The target is a sensory box/GGDEF family protein from Gammaproteobacteria, or possibly one domain of it. The binding site spans a helix near its N-terminus, the adjoining loop, and a neighboring set of strands.

Target sequence: MSNDHLTDIAYRHFIESVKDYAIYMLSADGTVISWNEGARRAKGYLSDEIIGRYFGLFYSEAEQLSGVPAKNLEIALRSGQFEGEGWRYRKDGSRFWAHVMIDTIRDEQNTLLGFAKITRDISEQKAINDRIAWMARYDALTGLPNRVEFFERGGEADHWK

Starting design, a 73-residue minibinder: MISLEELREKARELARFARKHGGDDSDAEEIERLVRAGDSGDAAARLSPIGVVAAVVRILARTYSKLRRRSSA

Structure prediction before any mutation:
């Protein structure tokens, strides 16, 4: 067994040991071509069910129709990576708030091989942050309207003439 | 959920293994650089947990491409 083969095994072991991360590879056109245990746990698809499918199916129907999945791949191509947060949808139709990174994968000749998609479920963190933001907004409302409420309501006072 | 410190420790172990077994030295150096950036305390230099994972995945994809070419030749 060569040393390159041993290091490949070690890197694969790392990928499987970080089960909180859904990690999968995409072809250049966005087709799923690999699927780790973290991806199975997060999204609910077995590898046999998902390999060969377009990764856009994890997005909302509205995002699919407006082309968000393809736009995110284009950002990764242009910038080397895409990073963002958003809802992603599991096999059973439920959703989670995801921290997402998409990296371009290129060979030694700089030829595009595809993309690596890394996703972390941060729903718990989001819920905590949303509660903090709600508490801050509530405290601000005890004395003064905040900017969001003013923006949503500001036109009524100006348009009643 | 795996902590950033636990993730960095796993990455250190991976770098030590790669060096000991004569893997591509540039891959081990890349992992070590990521770990050192996390130790600096400079928030602008620190990689996020997802960034560490993405870096390891990128190395794995390069290694897979190399192995595939060798077996094809």

Every structure and outcome here is computed, and none has been checked by experiment.

Binder helix 1 initially lies against target L6, A10, Y11 and F14, while helix 3 reaches both the target helix and strand residues such as I23, M101 and I118. Each mutant changes the binder and is compared with the working design, the best so far.

## Mutant 1

With I2T+R62K+S65R, predicted binding stays about the same. In the binder's N-terminal loop, T2 keeps the backbone hydrogen bond to target D20 and trades packing for further hydrogen bonding. On helix 3, K62 gives up a faint contact with target R106, and R65 settles against target L113. Binder R70 loses its salt bridge to target D4, so gains and losses may cancel. The working design stands.

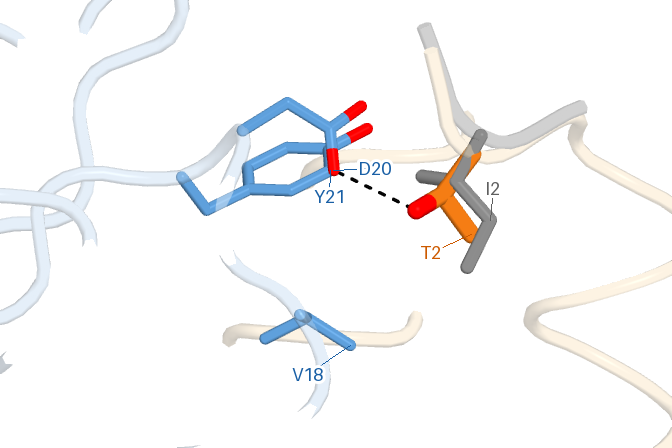
I2T near target V18, D20 and Y21, with the old side chain gray, the new one orange and target residues blue. The close-ups each come from a single predicted structure, whose polar contacts are dashed; the text goes by what most predictions agree on, which may be fewer bonds.

## Mutant 2

P49K+V56I is predicted to be weaker than the working design and is dropped. On helix 3, P49 originally skims target Y21 and R120, and V56 rests on target F14. The mutant cannot be placed reliably, so charge repulsion from lysine or crowding by isoleucine remains a guess.

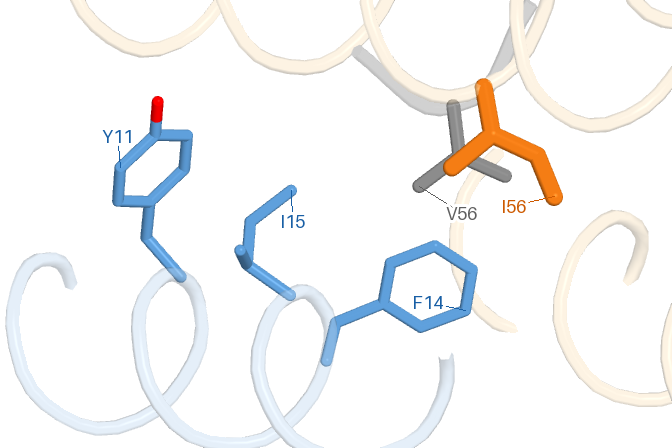
V56I beside target Y11, F14 and I15.

## Mutant 3

Introducing L14M+I50K+L60F sharply decreases predicted affinity, and it is discarded. No dependable pose emerges. All three original side chains make nonpolar contacts: L14 on helix 1 with target A10, Y11 and F14, and, on helix 3, L60 with target Y11 and R12, and I50 with the patch around target Y21, M101 and I118. Burying lysine in that patch is a plausible cause, though not an isolated one.

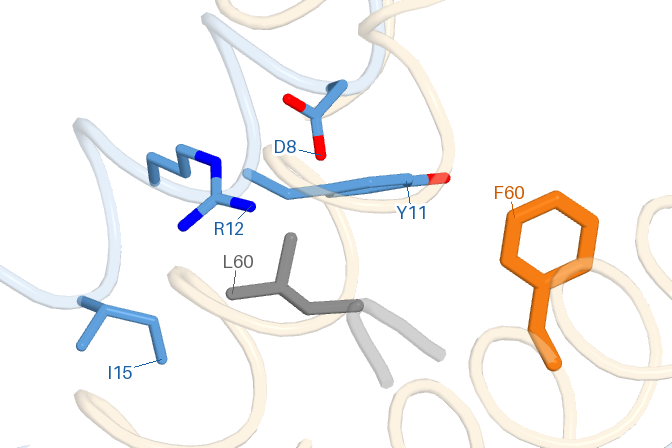
L60F, laid onto the earlier pose, with target D8, Y11, R12 and I15.

## Mutant 4

R62H is predicted to be neutral for binding and is not kept. Arginine and histidine alike only graze target R106, suggesting that this helix 3 position contributes little at this stage.

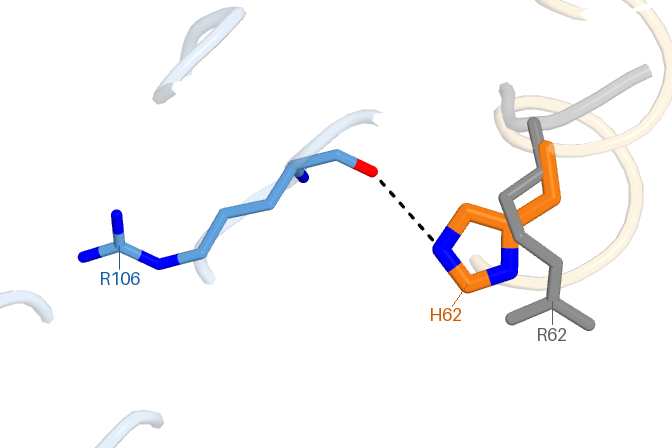
R62H next to target R106.

## Mutant 5

With R69L+R70W, modelled target engagement is comparable to that of the working design, which stays. These helix 3 arginines give up salt bridges to target E108 and D4, respectively. Instead, L69 touches target M25, and W70 lies against target M25, I33, I105, L113 and G114. The new hydrophobic packing may only repay the lost bridges and the contacts shed by binder I59, L60 and L67.

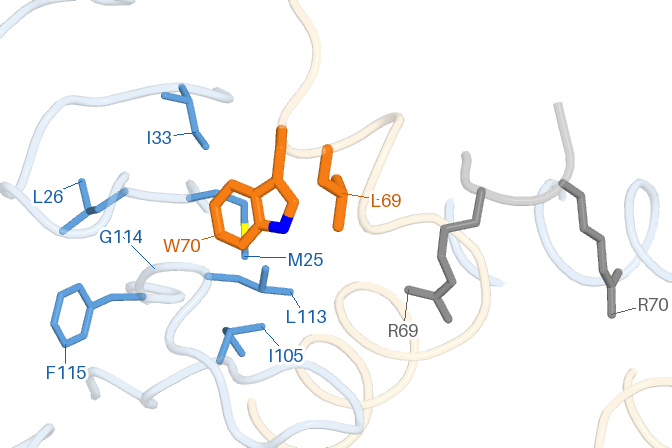
R69L+R70W near target M25, I33, I105 and L113, with the old binder laid onto the new pose.

## Mutant 6

G22H+I31L+L67V is predicted to bind about equally well and is set aside. Loop residue H22 reaches target D4, where glycine only brushed target N3. On helix 2, L31 lets go of target Y11, and on helix 3, V67 moves from target D8 to D4. These contacts appear exchangeable.

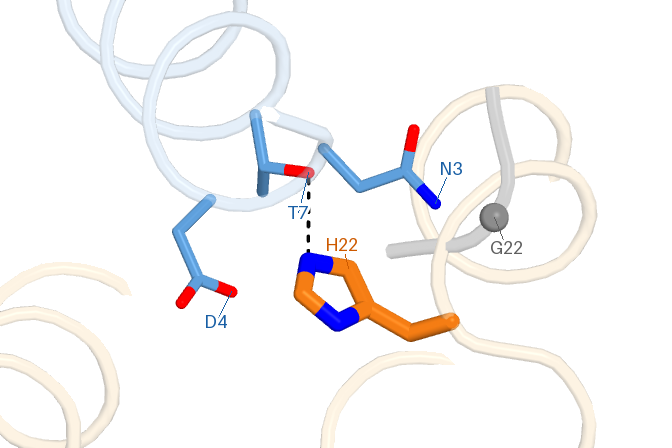
G22H near target N3, D4 and T7.

## Mutant 7

With I2T+G51Q, predicted binding improves, and this becomes the working design. Threonine's hydroxyl suits the carboxylate of target D20, again adding hydrogen bonding. On helix 3, Q51 lies against target M101, which glycine hardly reached. I2T also appeared in a neutral mutant, but with different partners, so neither change can take sole credit.

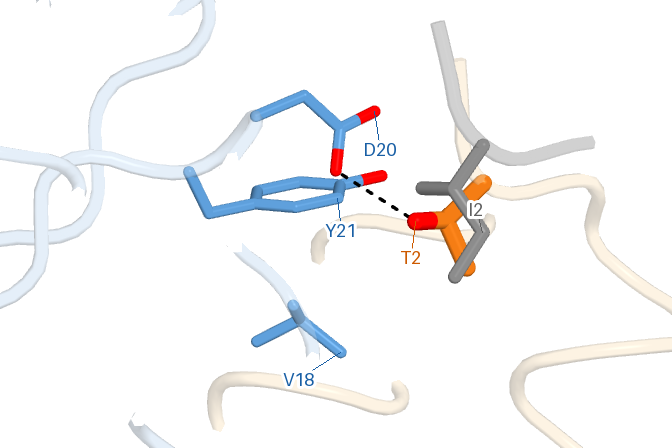
I2T beside target V18, D20 and Y21.

## Mutant 8

I31L+Y64G is predicted to be equivalent to the working design and is not adopted. L31 loosens the contact with target Y11, while G64 removes a helix 3 ring that only skimmed target D8 and R12. Binder K66 gains a salt bridge to target E108 and Q51 leaves target M101, perhaps an even trade.

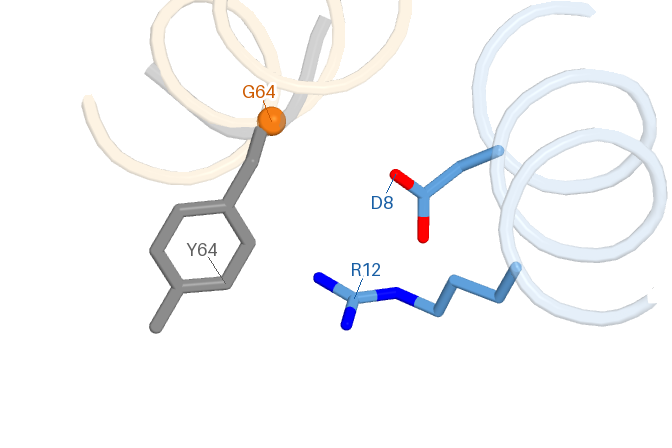
Y64G with target D8 and R12.

## Mutant 9

Introducing I31M leaves predicted affinity about the same, so isoleucine stays. Methionine scarcely reaches target Y11, which binder V56 now touches. As with leucine, this suggests that close packing from position 31 is dispensable.

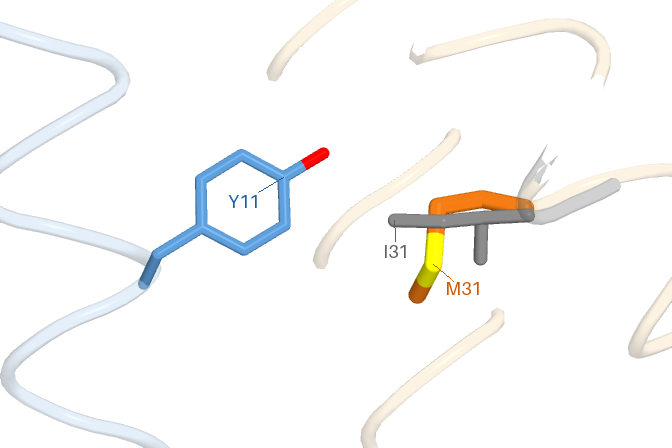
I31M near target Y11.

## Mutant 10

A54H+R58H is predicted to be unfavorable and is dropped. On helix 3, H54 keeps alanine's contacts with target M101 and I118 and adds D103. H58 replaces a salt bridge to target D103 with a hydrogen bond and leaves target I105. Shorter and mostly uncharged, histidine is probably a poorer partner for aspartate, although bulk at 54 could also matter, since binder I50 and Q51 lose some packing.

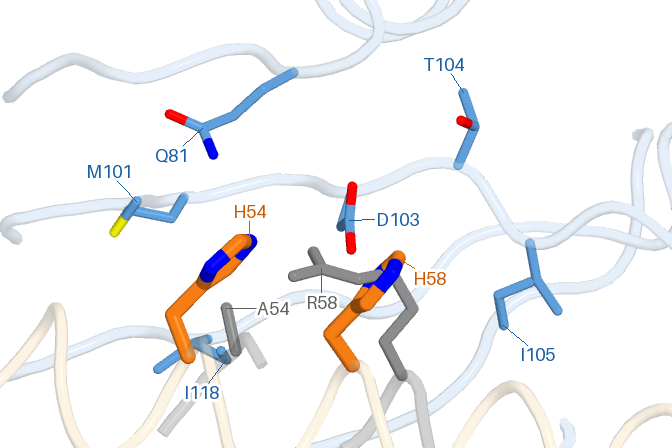
A54H+R58H facing target M101, D103, I105 and I118.

## Mutant 11

With D27Y+S71R, modelled target engagement improves, and both changes are carried forward. On helix 2, an aspartate that barely reached target Y11 becomes a ring resting on target A10. Late in helix 3, a previously idle position forms a salt bridge with target D4. Both suit their surroundings, and either could explain the gain, which comes despite some lost contacts elsewhere.

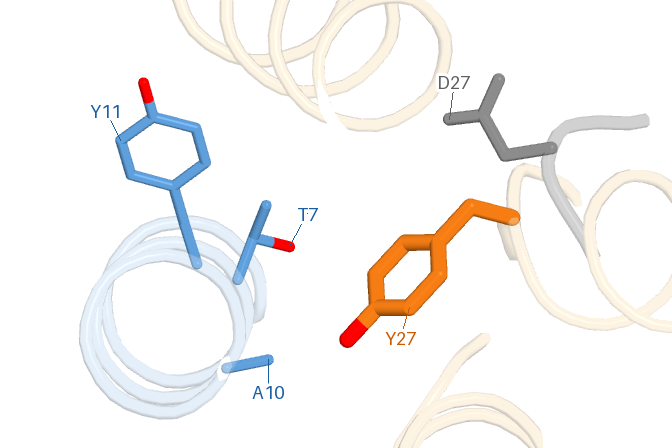
D27Y beside target T7, A10 and Y11.

## Mutant 12

M1D+L47H+V56T is predicted to be a stronger binder and becomes the working design. At the N-terminus, D1 turns packing on target R120 into a salt bridge, though it sits near the like charge of target D20. Loop position 47 makes no lasting contact with either side chain, and T56 rests on target F14 as valine did. The bridge is the most visible explanation, but is not tested alone.

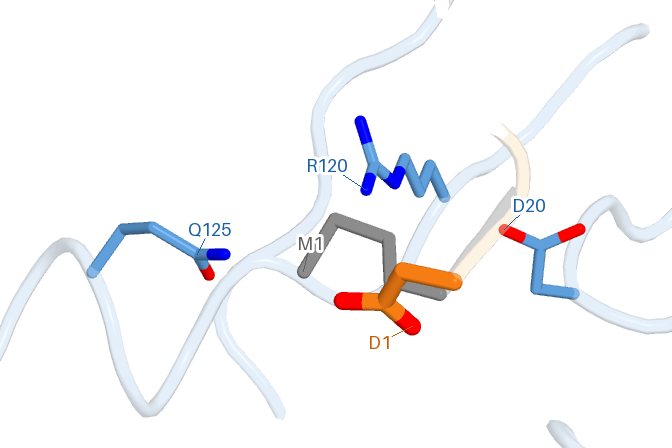
M1D among target D20, R120 and Q125.

## Mutant 13

With V53I, predicted binding improves, and the change is kept. This helix 3 residue retains target Y21, I23 and I118 and now also reaches F14. The extra carbon apparently fills the hydrophobic space between the target's helix and strands more completely.

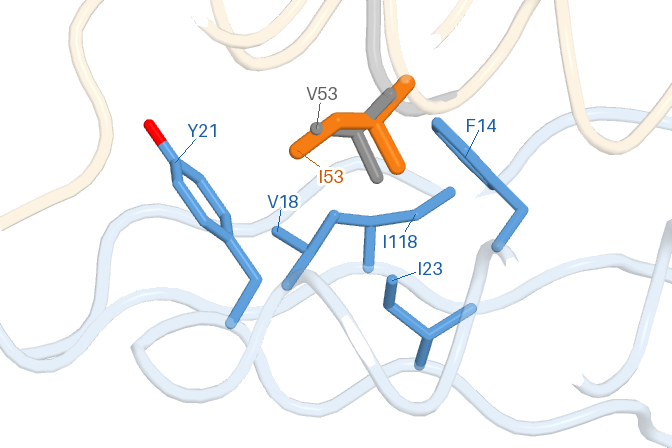
V53I surrounded by target F14, V18, Y21, I23 and I118.

## Mutant 14

Q51V+R58K+L67Y is predicted to be far weaker than the working design and is discarded. Before these helix 3 changes, Q51 grazes target Q81, E83 and M101, R58 bridges to target D103, and L67 rests on target N3 and D4. Afterward, no pose can be trusted. Replacing R58 again accompanies a loss, hinting that positive charge alone is not enough, but the other changes could be responsible.

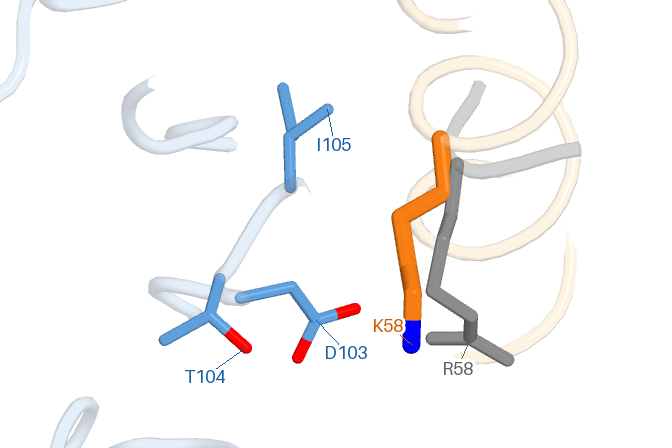
R58K near target D103, T104 and I105.

## Mutant 15

Introducing D1S+Y64P+S65V greatly decreases predicted affinity, and the working design stands. S1 loses the bridge to target R120, P64 abandons tyrosine's packing on target D4 and D8, and V65 loses faint contacts with target D107 and L113. The binder shifts, and its Y27 leaves the target helix. Proline lacks a backbone amide hydrogen and may distort helix 3, which would fit the earlier tolerance of glycine here.

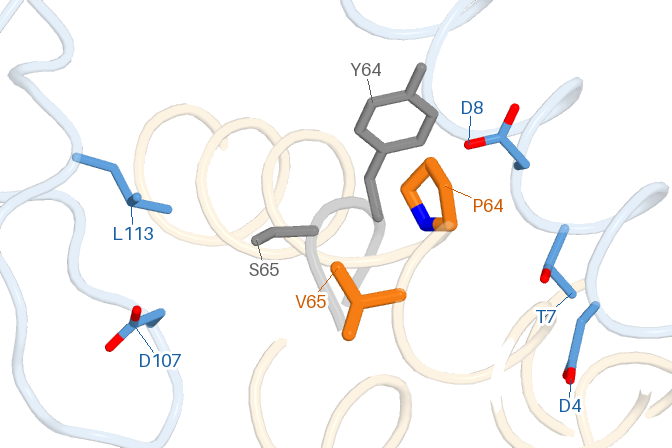
Y64P+S65V with target D4, D8, D107 and L113.

## Mutant 16

D1S+R62K+R71V is predicted to be unfavorable and is not kept. S1 holds target R120 by a hydrogen bond instead of a salt bridge, K62 moves from target R106 and D107 to E108, and V71 releases target D4. R62K was tolerated in an earlier combination, so the lost charge pairs are the likelier cause.

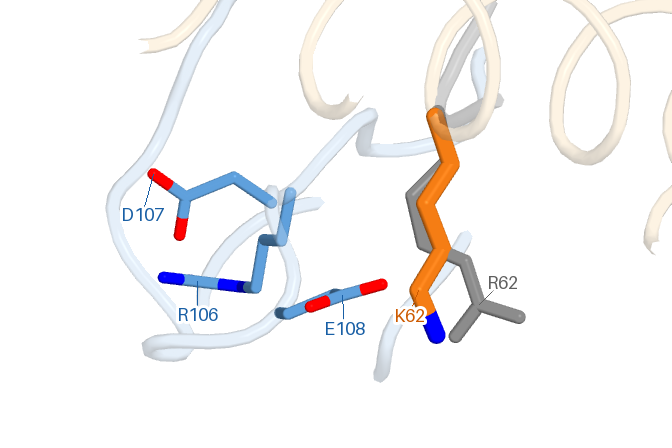
R62K beside target R106, D107 and E108.

## Mutant 17

With L7F+F17Y+G22N, modelled target engagement is greatly reduced, and the mutant is dropped. On helix 1, L7 originally meets target V18, and F17 meets target L6 and A10, while loop residue G22 skims target N3. Larger side chains might crowd this face or strain the loop, but without a reliable pose the contacts cannot say.

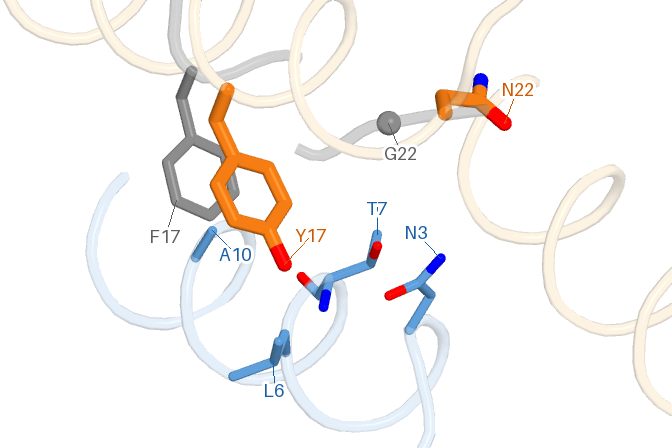
F17Y+G22N near target N3, L6, T7 and A10.

## Mutant 18

A61V is predicted to be a stronger binder and is kept. Alanine, on helix 3, only brushes target M25 and I105, whereas valine sits against both and against target Y11. A small nonpolar enlargement again seems to fill space between the target's helix and strands.

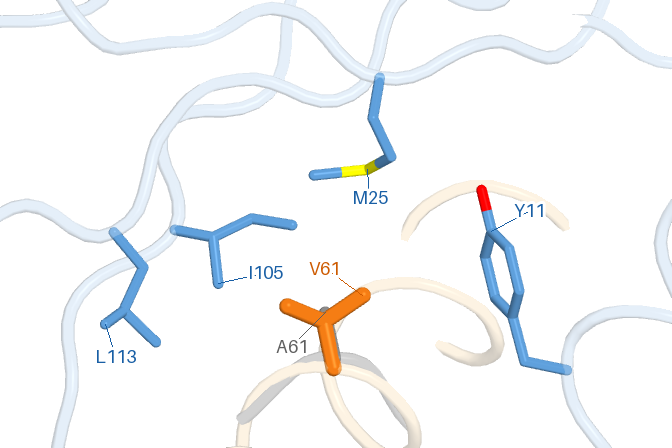
A61V among target Y11, M25, I105 and L113.

## What this target wants

The best design overall carries M1D+I2T+D27Y+L47H+G51Q+V53I+V56T+A61V+S71R and is predicted to bind far better than the start, with a confidently modelled interface.

Final design: DTSLEELREKARELARFARKHGGDDSYAEEIERLVRAGDSGDAAARHSPIQVIAATVRILVRTYSKLRRRRSA

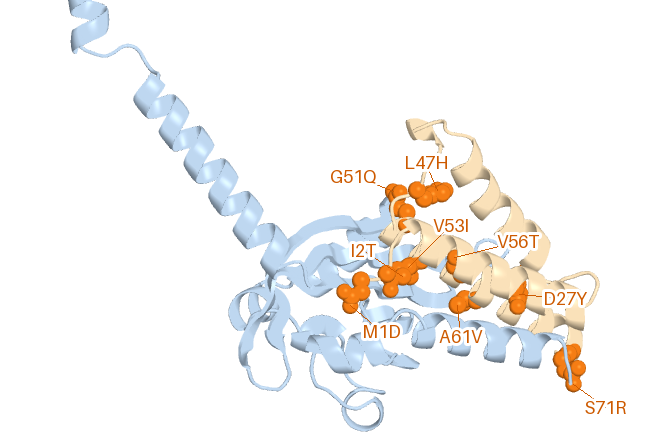
The whole final complex, with the target pale blue, the binder pale orange and changed side chains as orange spheres.

The predictions favor a branched, hydrophobic face on binder helix 3: I50 and I53 against target Y21 and I118, and V61 against target Y11, M25 and I105. The modest enlargements at 53 and 61 are the only gains shown by single changes. Binder L7, L14, F17, Y27 and L60 add packing along the target helix and adjoining loop.

Around this core, the predictions favor complementary polar groups: binder R58 for target D103, R71 for target D4, and T2 for target D20. Aspartate at binder position 1 also accompanies a gain, though its bridge to target R120 is not evident in the final model. Binder positions 31 and 62 tolerate some variation.

The predictions argue against lysine at binder position 50, proline within helix 3, larger aromatics at 7 and 17, and replacing R58 or R71. Each warning comes from combined changes, so the individual culprits remain inferred.